A loop valine, touched by two of the binder's helices, marks this site on a DUF952 domain-containing protein from Rhodococcus. Around it lie other hydrophobic residues and several acidic ones.

Target sequence: MGQRIMHVALADDWEGCLRFGEYDVATLVTPFDDIGYIYAATAAQLPAVLARPYAHVRMPLLLIVLDEQALTDAGIDVTWPPTDSGDRAPRITSPFPMEAPIVITTIALERRDNRWIIPDLSNLSVRDHAPASP

Starting minibinder, 86 residues: SRNLSPERKLYLRQWKADTIIRFYDNYKKDQGGNQEALDEMMELRHQIKAAIDGAKGPDDEDADAIIDAAVAKFQDVAAKNFLGLN

Structure prediction before any mutation:
């Protein structure tokens, strides 16, 4: 059973990319082409992602669950550079196809009391920690 | 850096403009927003609209340079005033 990582997407960005069949938004206002990667997160990192850069976003958000092995099989590398906190976070180094087997599911995020609610991630094999290798 | 079709280049240009407009409207509604920052974002929105309207096709590098500079400034203003990335 492979491991999975997650990307937080504006629903409008996801919908807009569908006509091209691949997703190429790094984060918020930043296209992939500006920085050369797309931000992703582990389950342990998701609360901080939603609490800081997305705290003031009131537009609909999707959580995109991505299969790491499927990314590798498609020739798309995931790197794990250190963040400011010292833990390593995943970065997807190419636009990716918006379909199975890479995209496992999309989950509409719920906002309540000015906070984004972490959905139930059980049974999705989402990674909690960075891999041991480089 | 990618070889994009003309259709995709025009989509990306418009996406940058639409995204800035959506984020300006989003931050304008946020409580405690910095009015000086919002005014600067509005000016950047106008600059992007003018550059798109004046662009001479999908390969107009001068128009794209103006748009990219305005997007970068918008991101900087947003990070400093709304995203906690000082």
């Amino acid at each position: 059973m492979g491991q999975r990582i997650m990307h937080v997407a504006l629903a409008d960005d996801w919908e807009g990319c569908l006509r091209f069949g691949e997703y190429d938004v790094a984060t918020l206002v930043t296209p992939f082409d500006d920085i050369g990667y797309i931000y992703a997160a582990t389950a342990a990192q998701l609360p901080a992602v939603l609490a800081r850069p997305y705290a003031h976003v009131r537009m609909p958000l999707l959580l995109i669950v991505l299969d790491e092995q499927a990314l590798t099989d498609a020739g798309i590398d995931v790197t794990w550079p250190p963040t400011d906190s010292g833990d390593r976070a995943p970065r997807i180094t190419s636009p990716f196809p918006m379909e199975a087997p890479i995209v496992i599911t999309t989950i509409a995020l719920e906002r309540r009391d000015n906070r984004w609610i972490i959905p139930d991630l059980s049974n999705l094999s989402v990674r909690d920690h960075a891999p041991a290798s480089p | 850096s990618r070889n994009l079709s003309p259709e995709r280049k025009l989509y990306l240009r418009q996406w940058k403009a639409d995204t800035i407009i959506r984020f300006y409207d989003n931050y304008k509604k946020d409580q405690g927003g910095n009015q000086e920052a919002l005014d600067e974002m509005m000016e950047l929105r106008h600059q992007i609209k003018a550059a798109i309207d004046g662009a001479k096709g999908p390969d107009d590098e001068d128009a794209d340079a103006i748009i990219d500079a305005a997007v970068a400034k918008f991101q900087d203003v947003a990070a400093k005033n709304f995203l906690g990335l000082n």

Every structure here is computed, and every outcome is inferred from those models without measurement. Each variant mutates the parent, meaning the best binder so far.

## Positions 8, 27 and 71

What do R8E, Y27E and V71L do? R8 forms salt bridges with target E22 and D24, while Y27 and V71 graze target H56 and V29, respectively.

The calculation strongly disfavors this variant and finds no reliable pose. Repulsion between E8 and the target's acids is plausible, though not isolated.

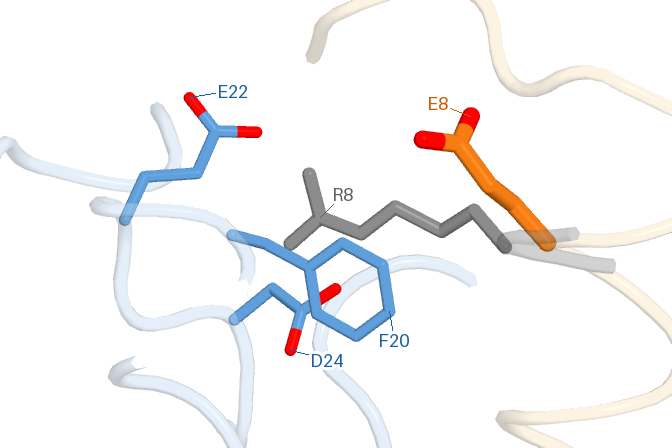
R8E overlaid on the parent's pose, with the old side chain gray, the new orange, and target F20, E22 and D24 blue. Dashes in these pictures mark polar contacts in a single prediction; only those that persist from model to model count as bonds in the text.

## Positions 2, 7 and 23

How do R2W, E7I and F23M fare? R2 pairs with target E22, D24 and D33, E7 brushes target F20, and F23 nestles against target L10, L28, V29 and M59.

The variant is far inferior by the score. W2 and I7 make no lasting contact, and M23 keeps only target L28 and M59. Lost charge pairing and thinner packing may both contribute.

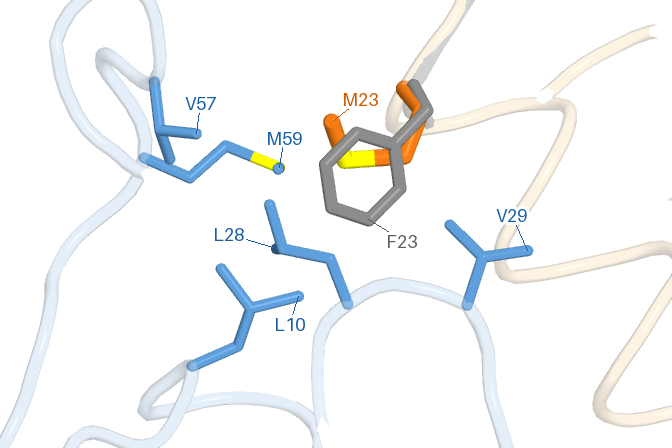
F23M beside target L10, L28, V29 and M59.

## Position 22

What follows from R22E, given that R22 forms salt bridges with target D12 and D13?

It is predicted to destabilize the complex. The glutamate still touches target M59 but lies near D12, probably replacing attraction with repulsion.

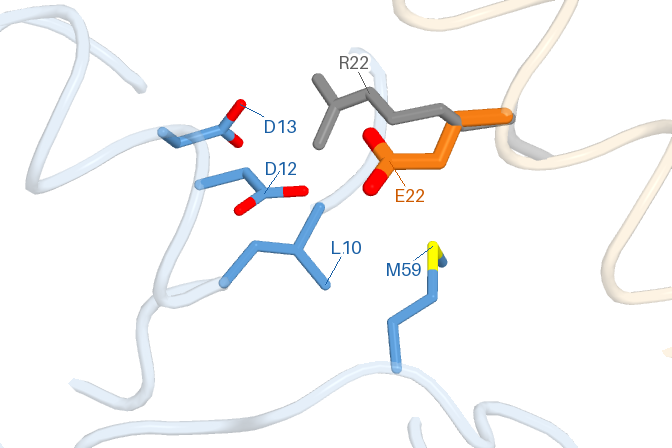
R22E beside target D12, D13 and M59.

## Positions 7, 22 and 27

What about E7Y, R22S and Y27S? R22 holds those same aspartates, while E7 and Y27 skim target F20 and H56.

By the score, this is far inferior. Y7 rests on target F20, but S22 forms no salt bridges, S27 makes no steady contact, and binder F23 loses some packing. The missing positive charge is one likely cause.

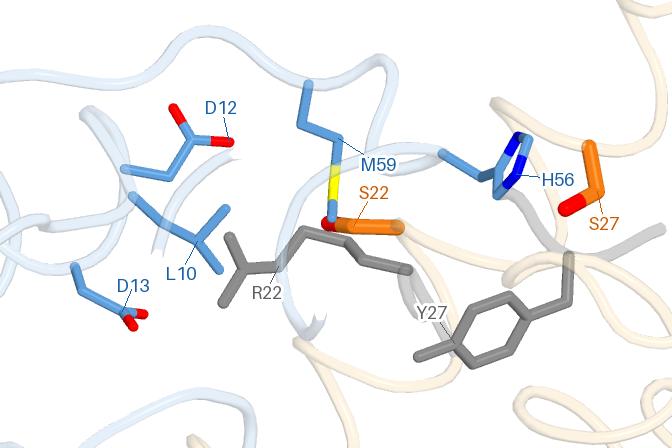
R22S and Y27S with target D12, D13, H56 and M59.

## Position 71

What does V71T do in the third helix, where V71 only grazes target V29?

The calculation strongly favors it, and it becomes the parent. T71 has no steady target contact. Elsewhere, binder Q75 gains a hydrogen bond to target D34 and binder R22 packs against target D12, while other contacts disappear. The benefit may be indirect, as the contacts do not clearly explain it.

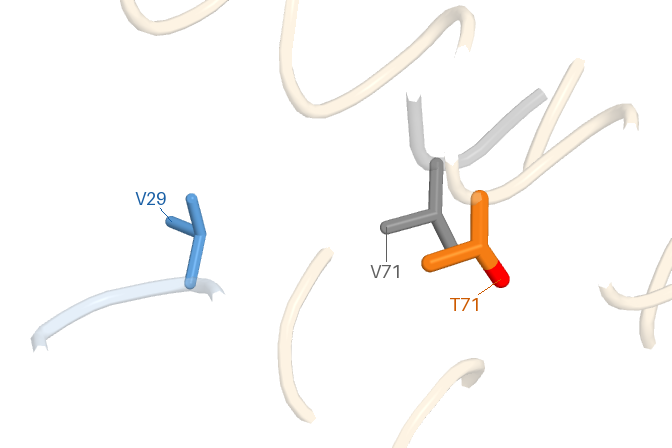
V71T near target V29.

## Position 8

How does R8L compare? R8 lies against target F20, bonds to the backbone of target E22, and pairs with the charges of E22 and D24.

A large destabilization is predicted. Of those contacts, leucine keeps only F20, suggesting that hydrophobic packing cannot replace arginine's polar interactions.

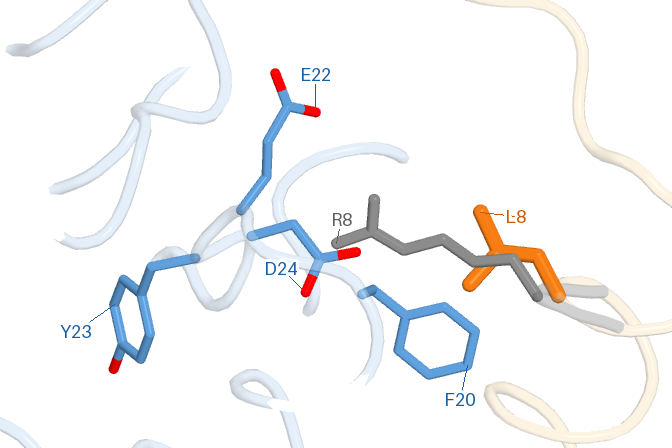
R8L with target F20, E22 and D24.

## Positions 74, 75 and 83

What comes of F74W, Q75N and L83F? F74 and Q75 touch target V29, Q75 hydrogen-bonds to its backbone and to target D34, and L83 skims target R52 and P53.

The calculation disfavors the set. W74 retains V29 and F83 packs against target L28, R52 and P53, but N75 bonds only to target T30. The shorter amide's lost contacts may outweigh the added packing.

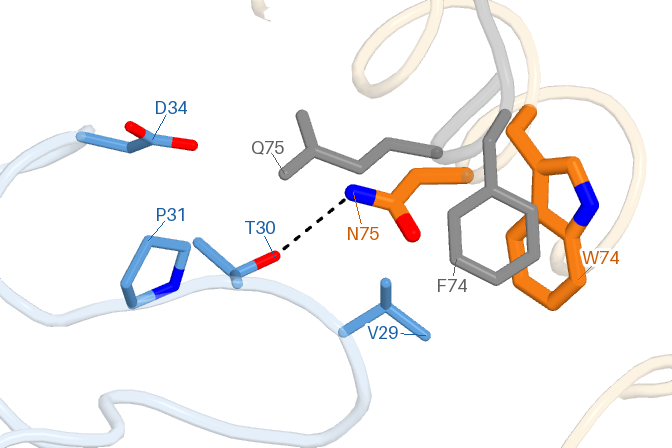
Q75N and F74W beside target V29, T30 and D34.

## Positions 8, 30 and 85

How do R8P, D30E and L85I turn out? R8 pairs with target E22 and D24, D30 pairs with target R58, and L85 has no regular partner.

They are far inferior by the score, with no dependable pose. Proline removes a positive charge and can distort a helix, making R8P the likeliest cause.

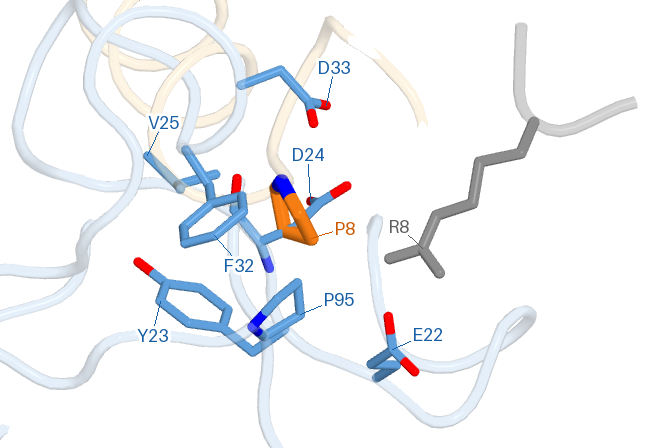
R8P overlaid on the parent's pose, with target E22, Y23 and D24.

## Position 15

What does W15H change? W15 hydrogen-bonds to target D13 and packs against target D13, V25 and P31.

It is predicted to destabilize the complex greatly. Histidine preserves the D13 contacts but misses V25 and P31, so tryptophan's broad ring system probably matters beyond its hydrogen bond.

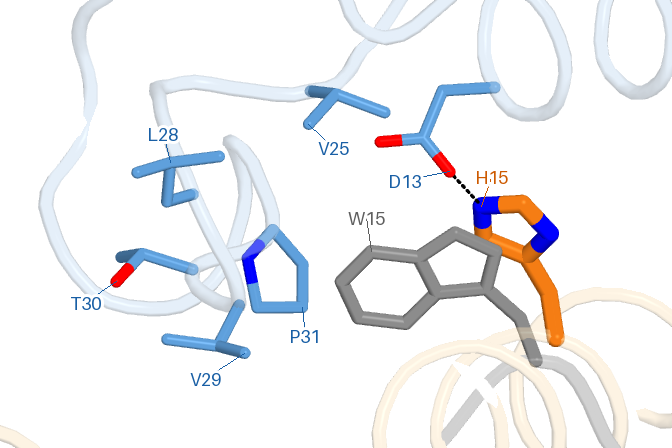
W15H with target D13, V25 and P31.

## Positions 22, 82 and 84

What happens with R22K, F82M and G84M? R22 touches target D12 and pairs with D13, F82 grazes target H56, and G84 has no steady contact.

This variant is superior by the score and becomes the parent. K22 forms salt bridges with both aspartates, both methionines brush H56, and binder D30 gains contacts with target H56 and R58. Better charge pairing may help, but no single mutation can take the credit.

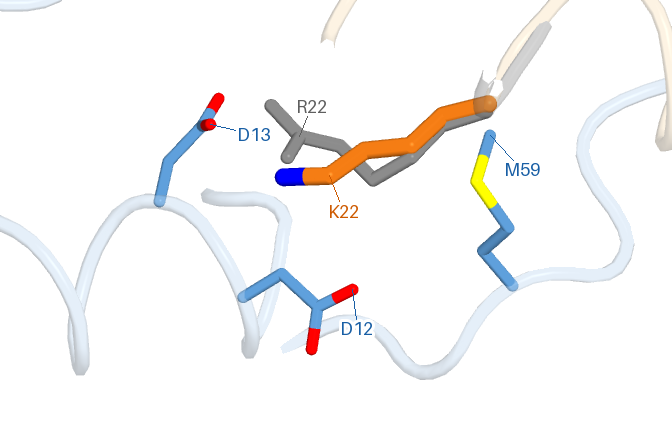
R22K beside target D12, D13 and M59.

## Positions 7, 8 and 22

Where do E7F, R8H and K22M lead? E7 and R8 lie against target F20, R8 pairs with target E22 and D24, and K22 with target D12 and D13.

The combination is strongly disfavored by the calculation, and its pose is uncertain. Losing positive charge opposite both acidic patches is a reasonable explanation.

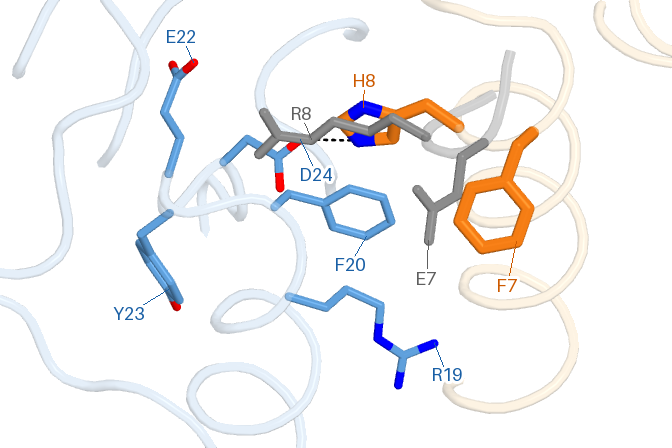
R8H and E7F overlaid on the parent's pose, near target F20, E22 and D24.

## Positions 11, 22 and 84

What of Y11S, K22A and M84Q? Y11 covers target G16 and F20, K22 bridges target D12 and D13, and M84 skims target H56.

The score rates this far inferior. S11 keeps only F20, A22 just reaches target M59, and Q84 has no stable contact. Losing either the ring or the charge could be responsible.

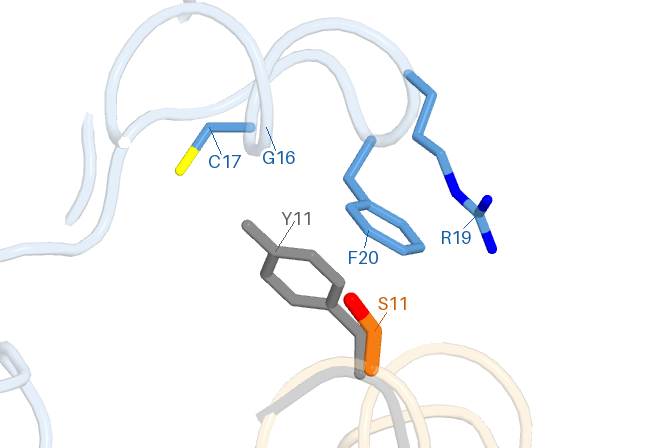
Y11S beside target G16 and F20.

## Position 23

What is the effect of F23L, where the ring meets target L10, L28, V29 and M59?

The calculation heavily disfavors it. Leucine misses L10 and V29, as methionine did, and the binder shifts. This hydrophobic patch seems to need the ring's breadth.

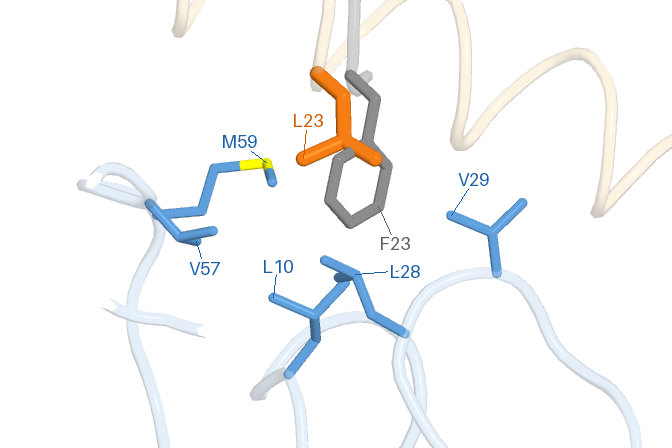
F23L among target L10, L28, V29 and M59.

## Positions 7, 19 and 83

How do E7P, T19N and L83F compare? E7 touches target F20, T19 target V29, and L83 target L28 and V29.

They are about level by the score, and the parent stays. P7 grazes F20, N19 keeps V29, and F83 adds target P53, while binder K22 loses its salt bridge to target D13. Gains and losses may cancel.

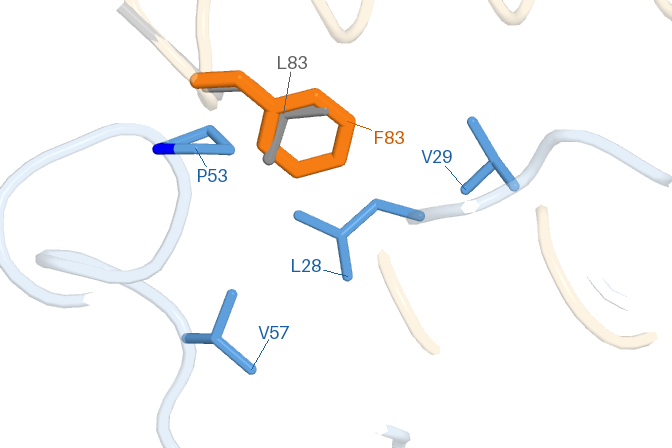
L83F with target L28, V29 and P53.

## Position 30

What does D30E do, given that D30 hydrogen-bonds to target H56 and pairs with target R58?

Predicted stability is essentially unchanged, and the mutation is not kept. E30 loses H56 but retains the salt bridge, suggesting that either acid serves.

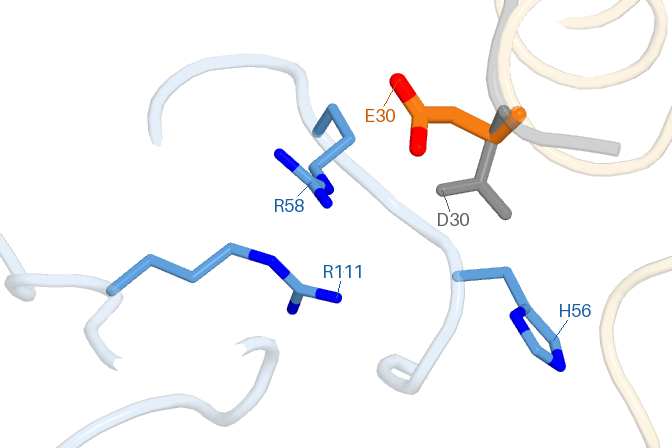
D30E near target H56 and R58.

## Positions 2, 26 and 31

What results from R2W, N26L and Q31F? R2 pairs with target D24 and D33, N26 hydrogen-bonds to the backbone of target H56 and R58, and Q31 touches H56.

The complex is predicted to be much less stable. W2 touches only target F32, L26 makes glancing contacts, and F31 stays on H56. Polar losses at both 2 and 26 may contribute.

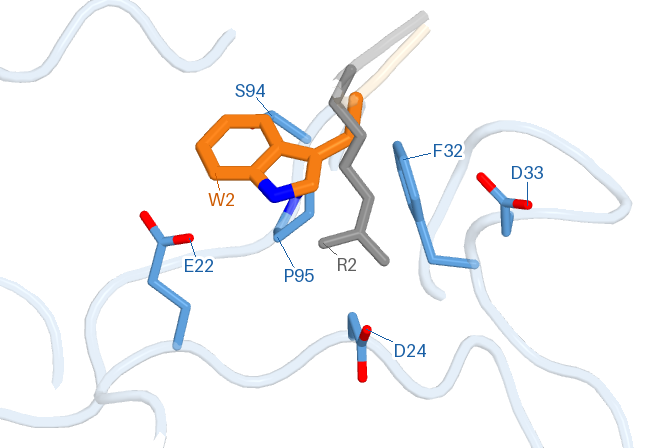
R2W with target D24, F32, D33 and P95.

## Position 7

How does E7M fare, where E7 rests against target F20?

It is far inferior by the score. M7 makes no steady contact, and binder R8 loses its bond to the backbone of target E22. Since the variant containing P7 was tolerated, the contacts do not readily explain so large a drop.

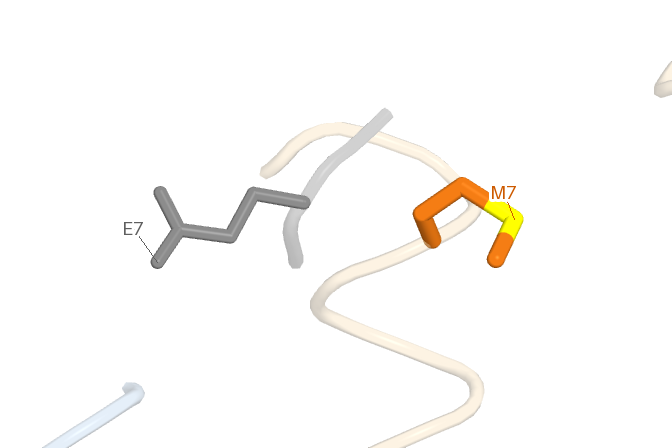
E7M, with the parent overlaid on the variant's pose and no target residue near enough to draw.

## Position 26

What does N26L do alone? Besides bonding to the target backbone, N26 packs against target V57, R58 and M59.

The calculation strongly disfavors it. Leucine only skims this loop, and binder D30 loses target H56. The side chains are similar in size, so the amide's missing hydrogen bonds are the likely cause.

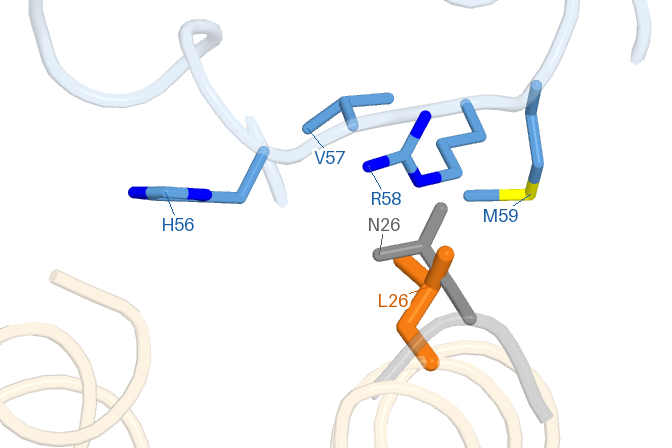
N26L beside target H56, V57, R58 and M59.

## What the target wants

The best design carries V71T, R22K, F82M and G84M. It is far superior to the start by the score, with a confidently predicted interface.

Final sequence: SRNLSPERKLYLRQWKADTIIKFYDNYKKDQGGNQEALDEMMELRHQIKAAIDGAKGPDDEDADAIIDAATAKFQDVAAKNMLMLN

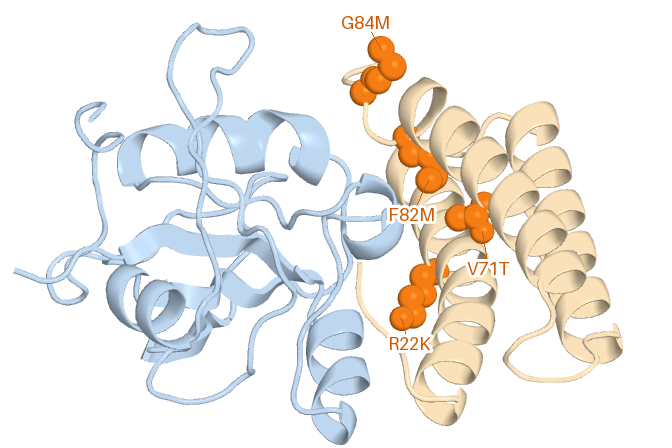
The final complex, with the target pale blue, the binder pale orange, and side chains changed from the start as orange spheres.

The predictions favor an interface carried mainly by the binder's first helix. It should offer positive charges to the target's acids: R8 to E22 and D24, lysine or arginine at 22 to D12 and D13, and probably R2, from the preceding loop, to D24 and D33. Large aromatics suit the hydrophobic patches, with W15 over target V25 and P31, and F23 against target L10, L28, V29 and M59. The target's H56 to R58 loop is best met by the amide of N26 and an acid at 30.

In the third helix, the predictions favor T71, with F74 and Q75 lying against target V29. They argue against removing the positive charges, shrinking the rings at 15 and 23, or placing leucine at 26 or methionine at 7.